A lone tryptophan sits on a helix at this binding site, with methionine and leucines nearby and acidic residues around them. The target is an HPr-rel-A system PqqD family peptide chaperone from a Chloroflexota bacterium, possibly just one domain of it, and the binder is an antibody Fv.

Target: MDVARDRPKGREDISEELIDQDLFLYDEGTGAVHQLNSGAAMVWLLCDGAKDVAAIVEEILQSSTAEPEQVLTDVQNALQMFDELGLLANE

Starting antibody: VH: QVQLVQSGAEVKKPGASVKVSCKASGYTFTSAQMNWVRQATGQGLEWMGGMIVFLDFPGYAQKFQGRVTMTTNTAISTAYMELSSLRSEDTAVYYCVREPLPPRRNRGRGALEPWGQGTLVTVSS VL: QSVLTQPPSASGTPGQRVTISCSGSSSNIGVYAVSWYQQLPGTAPKLLIYSNNKRPSGVPDRFSGSKSGTSASLAIGGLQSEDEADYYCAAKDRSLSTKVVFGGGTRLTVL

In silico complex, binder last:
Amino acid sequence: MDVARDRPKGREDISEELIDQDLFLYDEGTGAVHQLNSGAAMVWLLCDGAKDVAAIVEEILQSSTAEPEQVLTDVQNALQMFDELGLLANE
Amino acid sequence: QVQLVQSGAEVKKPGASVKVSCKASGYTFTSAQMNWVRQATGQGLEWMGGMIVFLDFPGYAQKFQGRVTMTTNTAISTAYMELSSLRSEDTAVYYCVREPLPPRRNRGRGALEPWGQGTLVTVSS
Amino acid sequence: QSVLTQPPSASGTPGQRVTISCSGSSSNIGVYAVSWYQQLPGTAPKLLIYSNNKRPSGVPDRFSGSKSGTSASLAIGGLQSEDEADYYCAAKDRSLSTKVVFGGGTRLTVL
Repeated sequence: MDVARDRPKGREDISEELIDQDLFLYDEGTGAVHQLNSGAAMVWLLCDGAKDVAAIVEEILQSSTAEPEQVLTDVQNALQMFDELGLLANE
Repeated sequence: QVQLVQSGAEVKKPGASVKVSCKASGYTFTSAQMNWVRQATGQGLEWMGGMIVFLDFPGYAQKFQGRVTMTTNTAISTAYMELSSLRSEDTAVYYCVREPLPPRRNRGRGALEPWGQGTLVTVSS
Repeated sequence: QSVLTQPPSASGTPGQRVTISCSGSSSNIGVYAVSWYQQLPGTAPKLLIYSNNKRPSGVPDRFSGSKSGTSASLAIGGLQSEDEADYYCAAKDRSLSTKVVFGGGTRLTVL
């Protein structure tokens, strides 16, 4: 995980398409396609470069019955995945 | 082609609740956020909240938190807004309005279209 | 109190150019695109400008938008009597991902 990403932002050159309940991300540069379930899609949409991890978690908790510790873990796992897939904008 | 058709006008007493429906057609209902915006007579537009439909993820204006609930029935492409504990100052026209979810590179669009025709809710004793 | 600040009224004569300002902050206009809405009396608002300066199909090119810093402007050139309406600016706000903030509206009178 890139710890320098204190306000994670999705790359602006990633194309997004919603098919059924899944968000598909297309990286035109690599040709890769990534399918996000609804939990990961929610985190992705909140990666706007304006929110830190705590703010992302807080927003999810306002509309969720999940435990705060579980939401934090899920957000961190999603951000780790986005970073490993090269989907986040560099600083 | 894209249409939002709202339920008809309502007259309510203080303390009651109202539930306004908004039936969508002409687009993939799950591909957008549905917003609810109200306007009292002679006043401006006031955002009440929105629902990111495919995530079933509502967000509410702080002013309405605890009194408003936004839901959907995706099988019939219909959004709902329920406002409880009505007061006379809740008398307004209530609009549903679509906000398309743009690609990442267009994240800042925030276009609100189309608007429903509006639903007049009158709260009086 | 609206989150975005607009003048409450504006006026012009036919053929003139009128501008309507919209002032926000770094939490909204500073980071998100501005849209503009025209509301004729007794009707729902109609999208006039999106993405700061783009017109939907059917909106005349005498309507234009711009954004600088935390402020935006709607310009109406070649003013016509049918332009008499209320005009609202709007943007997303970073405080909540679903949140839309509006200006207080500007009543345009064509003299």

Every structure and binding effect here is calculated, not measured. Numbering runs sequentially along each chain. Antibody positions are marked heavy or light, and unmarked residues are the target's. Each candidate is compared with the parent, the best design so far.

## Candidate 1

What does heavy F54M with light R94E do to predicted affinity?

Result: It reduces it sharply. In the parent, heavy Phe54 in CDR-H2 rests against Leu18, Gln21, Ala41 and Leu45, and light Arg94 in CDR-L3 against Ala50. The candidate has no reliable pose, so we cannot separate the lost ring from the reversed charge.

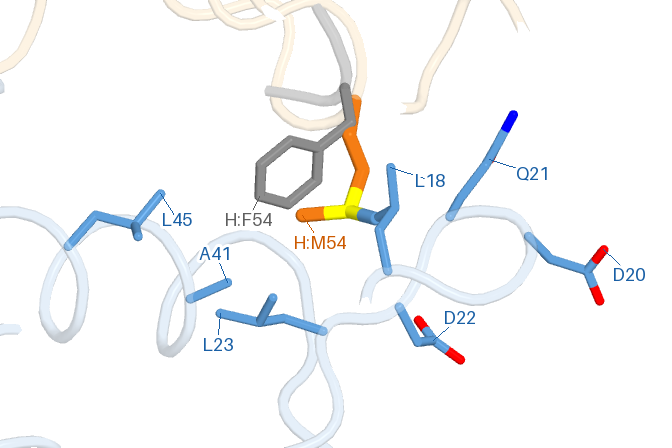
Heavy F54M near Leu18, Ala41 and Leu45, with the old side chain gray, the new one orange and target residues blue. Throughout, dashed lines are the polar contacts of just the one model drawn; only those that persist from model to model count as bonds in the text.

## Candidate 2

Is heavy P58Y/R109Y an improvement or a regression?

Result: A predicted improvement, and the new parent. Heavy position 58 keeps its backbone hydrogen bond to Ser63, while heavy 109 has no lasting contact either way. Heavy Arg104 in CDR-H3 even loses bonds to Glu16 and Cys47, so the contacts do not explain the gain.

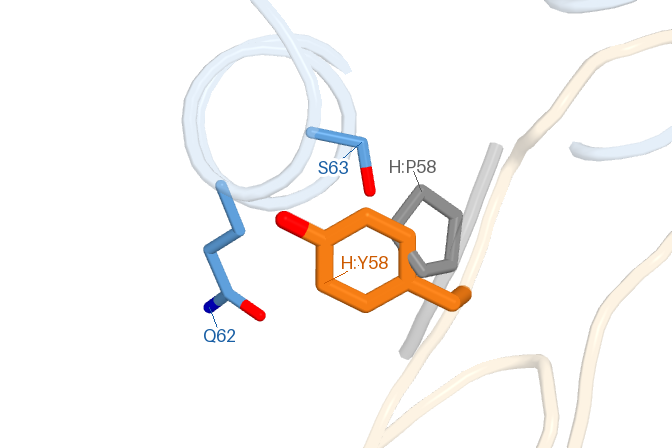
Heavy P58Y beside Gln62 and Ser63.

## Candidate 3

How does heavy D56E/P103L look for binding?

Result: Promising: predicted binding improves greatly, making this the parent. Heavy Leu103 packs against Glu16, which proline only grazed, and heavy Glu56 brushes Ser63. The pose shifts, heavy Phe57 gains Ile60, and heavy Arg104 bonds to the Gly10 and Arg11 backbone. Removing proline may let CDR-H3 settle better, though neither replacement is tested alone.

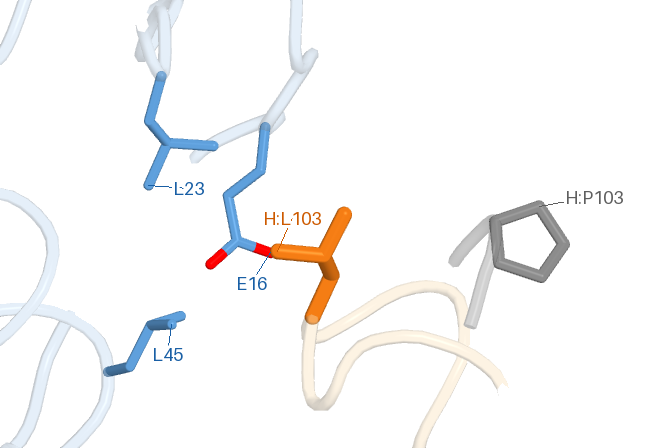
Heavy P103L near Glu16, Leu23 and Leu45, with the old binder laid onto the new pose.

## Candidate 4

How does heavy F57R/Y58G alter the interaction?

Result: The modelled interaction is diminished. Heavy Phe57 spans Met42, Glu59, Ile60 and Ser63; arginine keeps only Met42 and a hydrogen bond to Ser63. Heavy Gly58 loses steady contact altogether. A charged chain probably covers this partly greasy patch poorly.

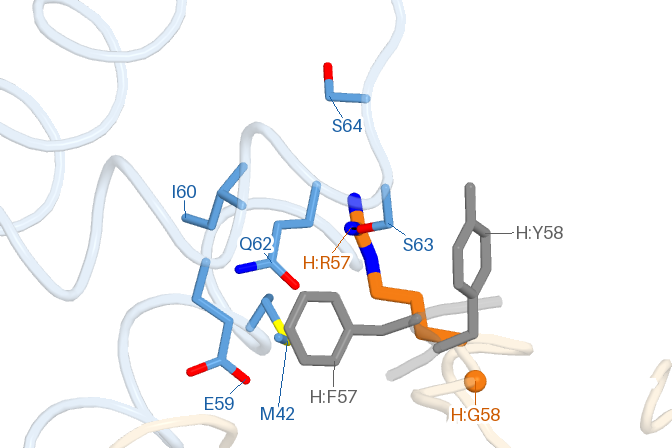
Heavy F57R/Y58G near Met42, Glu59, Ile60 and Ser63.

## Candidate 5

What happens to affinity with heavy Y58T/L103Y?

Result: It is predicted to fall. Heavy Tyr103 adds Leu23 to its Glu16 contact, but heavy Thr58 retains only the backbone bond to Ser63, and heavy Phe57 leaves Ile60. Losses along that helix may outweigh the added packing.

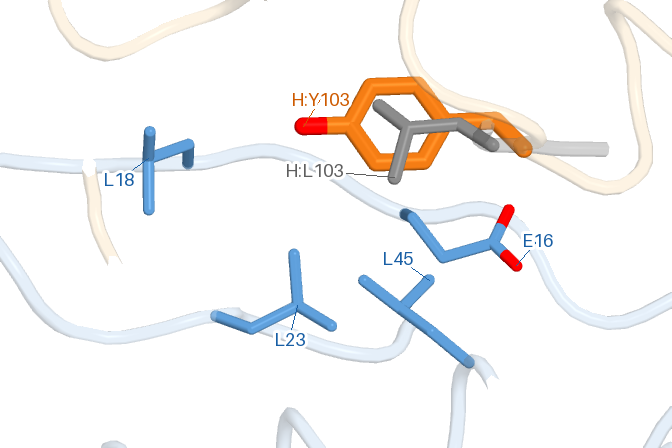
Heavy L103Y near Glu16, Leu18 and Leu23.

## Candidate 6

Is heavy Y58F with light L96P a step forward or back?

Result: A step back, by prediction. Heavy Phe58 holds Ser63 but drops the backbone bond to Gln62, while light Pro96 still lies against Glu59. That lost bond or a stiffer CDR-L3 could be responsible.

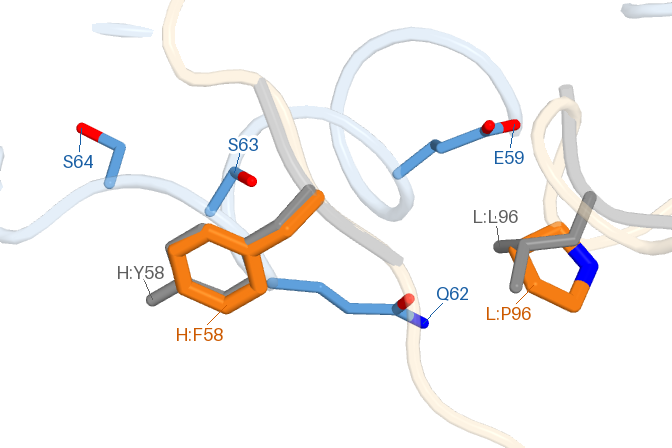
Heavy Y58F and light L96P near Glu59, Gln62 and Ser63.

## Candidate 7

What is the outlook for heavy L103I with light L96I?

Result: Poor; computed binding deteriorates greatly. Heavy Ile103 adds Leu23, but neighbouring heavy Arg104 loses Gly10, Arg11 and its packing on Glu16. Light Ile96 now only skims Glu59. Branching close to the backbone may disturb these loops, although the side chains are just as oily.

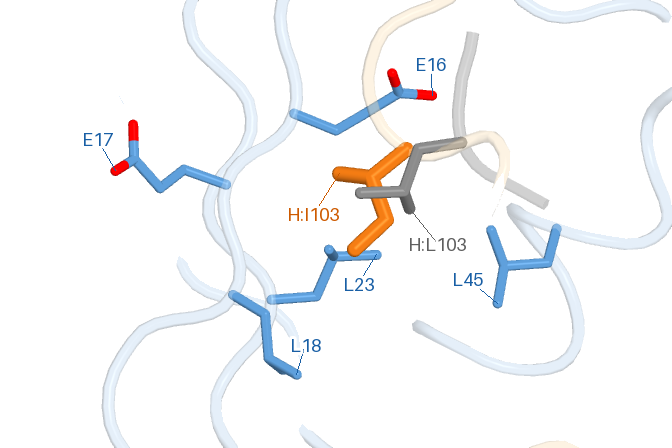
Heavy L103I near Glu16, Leu18 and Leu23.

## Candidate 8

How does heavy F57P/L103Q affect the interaction?

Result: It is predicted to be much diminished. No dependable pose emerges to show what becomes of the heavy Phe57 contacts around Met42, or of heavy Leu103 against Glu16. Removing two hydrophobic side chains while constraining CDR-H2 is a plausible cause.

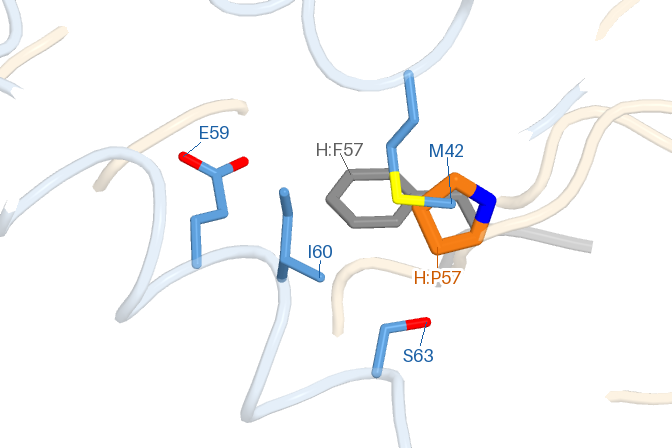
Heavy F57P near Met42, Glu59, Ile60 and Ser63, laid onto the earlier design's pose.

## Candidate 9

What does heavy P102L with light S97F do to affinity?

Result: It lowers the expected affinity. Light Phe97 trades serine's side-chain bond to Glu59 for packing on Leu45 and Leu46, keeping the backbone bond. Heavy Leu102, like proline, scarcely reaches Leu45, while heavy Arg105 swaps its Glu16 backbone bond for one to Ser15. Altered CDR-H3 geometry may be the cost.

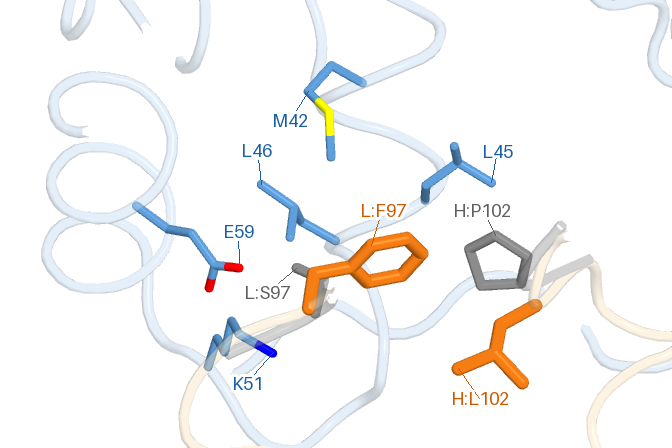
Light S97F and heavy P102L near Leu45, Leu46 and Glu59.

## Candidate 10

Does heavy L55V/Y58N improve on the parent or regress?

Result: It regresses in the model. Heavy Leu55 reaches Ser38 and Met42, whereas the shorter valine reaches only Ser38, though heavy Ile52 picks up Met42. Heavy Asn58 keeps just the Ser63 backbone bond. Both smaller residues probably cover the helices less well.

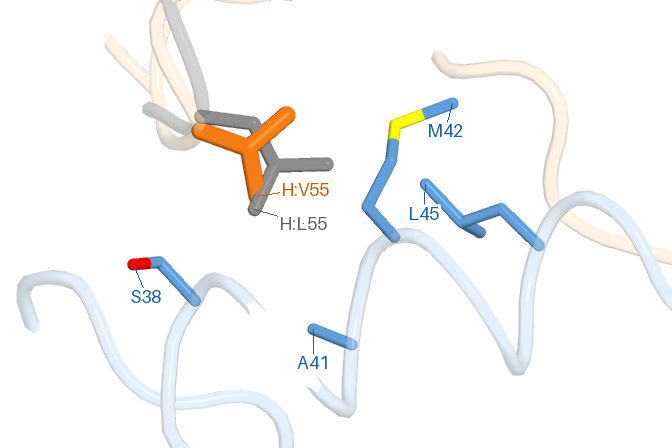
Heavy L55V near Ser38, Ala41 and Met42.

## Candidate 11

How do the prospects look with heavy F54T/Y58V?

Result: Poor; predicted binding declines. Heavy Thr54 keeps Leu18 and forms hydrogen bonds with Asp20 and Gln21, but gives up Ala41. Heavy Val58 loses Gln62, and heavy Phe57 exchanges Ile60 for Leu46. The new polar bonds apparently cannot offset these losses.

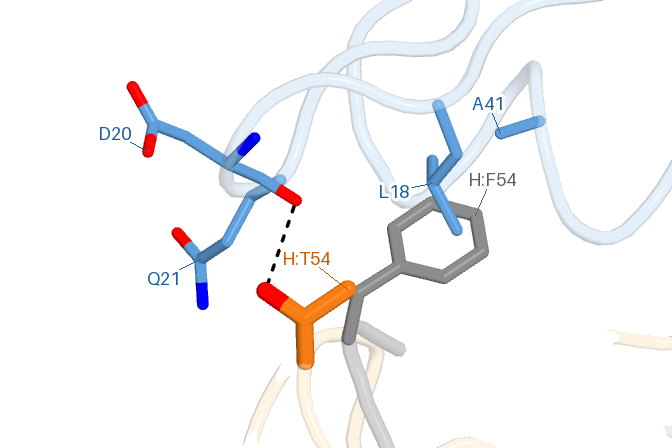
Heavy F54T near Leu18, Asp20, Gln21 and Ala41.

## Candidate 12

How does heavy S31I/F57K change the interaction?

Result: The computed interaction is greatly diminished. Heavy Ile31 in CDR-H1 packs against Leu18, which serine hardly met. Heavy Lys57 gains a salt bridge to Glu59 but abandons Ile60 and Ser63, and heavy Arg104 loses Gly10 and Arg11. As with arginine, charge seems a poor substitute for the ring.

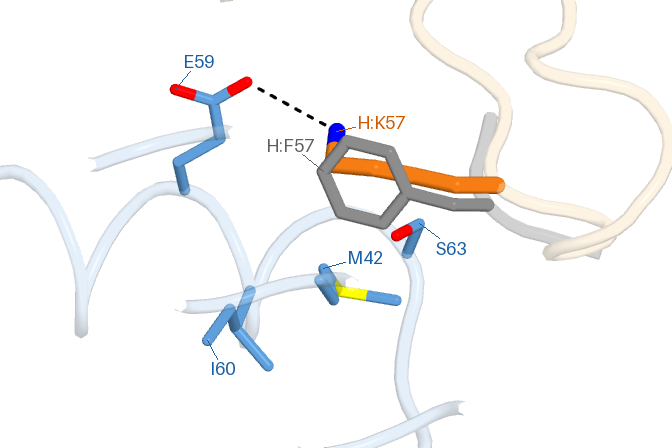
Heavy F57K near Met42, Glu59, Ile60 and Ser63.

## Candidate 13

Where does heavy R105L with light R94E take affinity?

Result: Far lower, by prediction. Heavy Arg105 bonds to the Glu16 backbone and pairs with Glu17, which leucine fails to do. Heavy Arg107 also loses its salt bridge to Glu12, while light Glu94 stays against Ala50. Shedding positive charge probably suits this acidic surface badly.

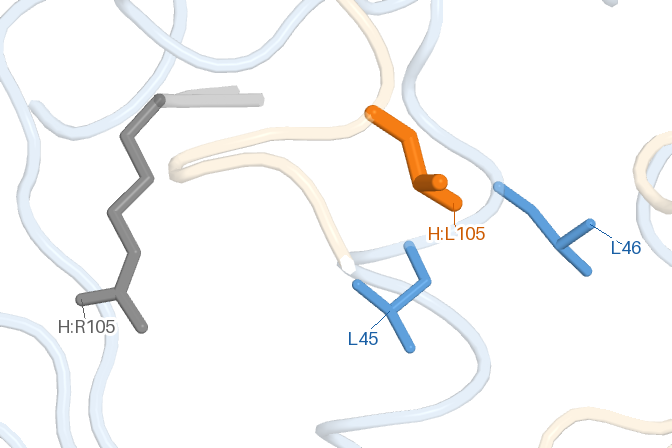
Heavy R105L, with Leu45 and Leu46 drawn and the old binder laid onto the new pose.

## Candidate 14

Is heavy P102L/R104Y an advance or a regression?

Result: A large predicted regression. Heavy Arg104 grips Gly10, Arg11, Glu12 and Glu16; tyrosine merely brushes Glu12, and heavy Leu102 makes only glancing contacts. The pose shifts, bringing heavy Arg105 against Trp44 and taking heavy Leu103 off Glu16. CDR-H3 appears to have lost an anchor.

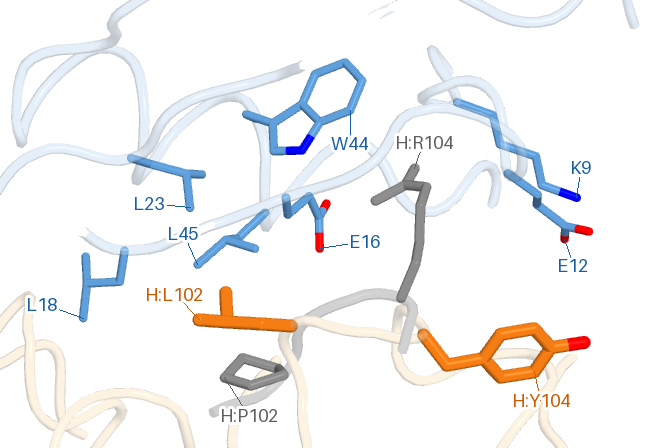
Heavy P102L/R104Y near Glu12, Glu16, Trp44 and Leu45.

## Candidate 15

How does binding look with heavy S31Y/P102L?

Result: Poor; it deteriorates steeply in the model. Heavy Tyr31 gains packing on Leu18, but heavy Leu102 has no stable contact, and heavy Arg104 loses its Gly10 and Arg11 bonds and its Glu16 packing. Every candidate with heavy P102L has fallen, suggesting that this proline shapes the loop.

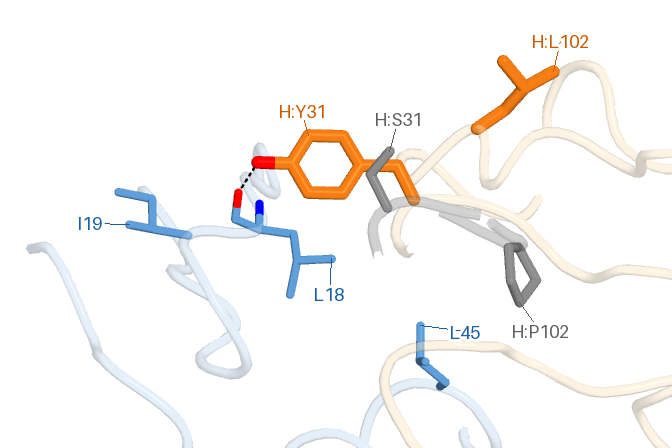
Heavy S31Y/P102L near Leu18, Ile19 and Leu45.

## Candidate 16

How does heavy Y58H with light S97M alter the interaction?

Result: The predicted interaction is enhanced, and this becomes the parent. Heavy His58 adds a side-chain hydrogen bond to Ser63 and bonds to the Gln62 backbone. Light Met97 gives up serine's side-chain bond to Glu59 but keeps the backbone one and covers Leu45 and Leu46. Light Phe97 reached those leucines too without a gain, so the credit remains uncertain.

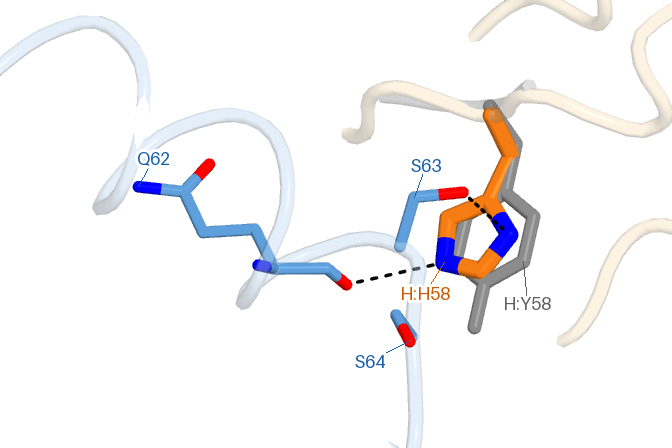
Heavy Y58H beside Gln62, Ser63 and Ser64.

## Candidate 17

What does heavy F54Y/F57I do to affinity?

Result: It sharply reduces the computed affinity. Heavy Tyr54 exchanges Ala41 for Gln21, heavy Ile57 loses Glu59 and Ile60, and heavy His58 loses its side-chain bond to Ser63. Even fairly conservative replacements seem to spoil the fit here.

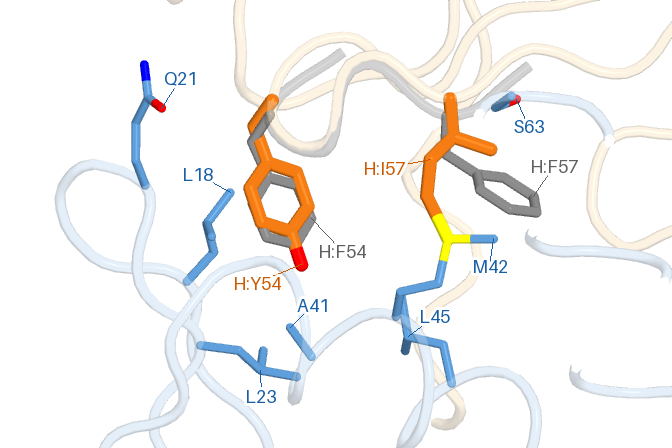
Heavy F54Y/F57I near Leu18, Ala41, Met42 and Ser63.

## What this target wants

Candidate 16 is the best overall, predicted to bind far better than the start. It carries heavy D56E/P58H/P103L/R109Y and light S97M.

Final antibody: VH: QVQLVQSGAEVKKPGASVKVSCKASGYTFTSAQMNWVRQATGQGLEWMGGMIVFLEFHGYAQKFQGRVTMTTNTAISTAYMELSSLRSEDTAVYYCVREPLPLRRNRGYGALEPWGQGTLVTVSS VL: QSVLTQPPSASGTPGQRVTISCSGSSSNIGVYAVSWYQQLPGTAPKLLIYSNNKRPSGVPDRFSGSKSGTSASLAIGGLQSEDEADYYCAAKDRSLMTKVVFGGGTRLTVL

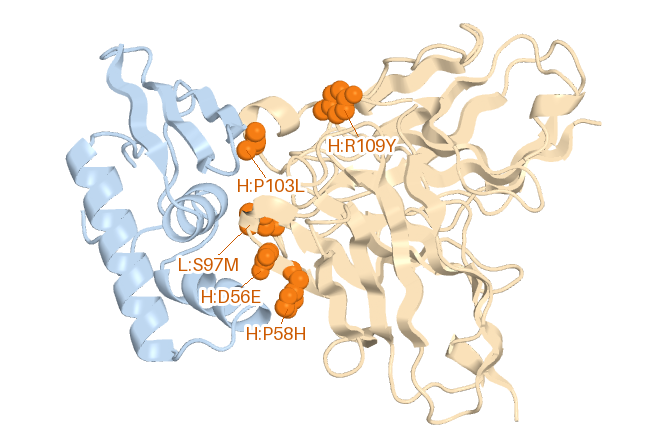
The final complex, with the target pale blue, the binder pale orange and side chains that differ from the start as orange spheres.

Because replacements come in pairs, single-position preferences are inferences. On the hydrophobic face, the predictions favor heavy Phe54 against Leu18 and Ala41, heavy Leu55 against Ser38 and Met42, and heavy Phe57 across Met42, Glu59, Ile60 and Ser63. Alongside them, they favor a hydrogen-bonding histidine at heavy 58, leucine at light 96 against Glu59, and a flexible methionine at light 97 over Leu45 and Leu46.

Along the acidic loop and strand, they favor heavy Leu103 against Glu16 and arginines at heavy 104, 105 and 107, which together engage Glu12, Glu17 and the nearby backbone. Heavy Pro102 appears worth keeping.

They disfavor replacing either CDR-H2 phenylalanine, removing the contacting CDR-H3 arginines, making light 94 acidic, and adding bulk at heavy 31. Above all, avoid new contacts that come with heavy Arg104 losing its hold on Gly10 and Arg11.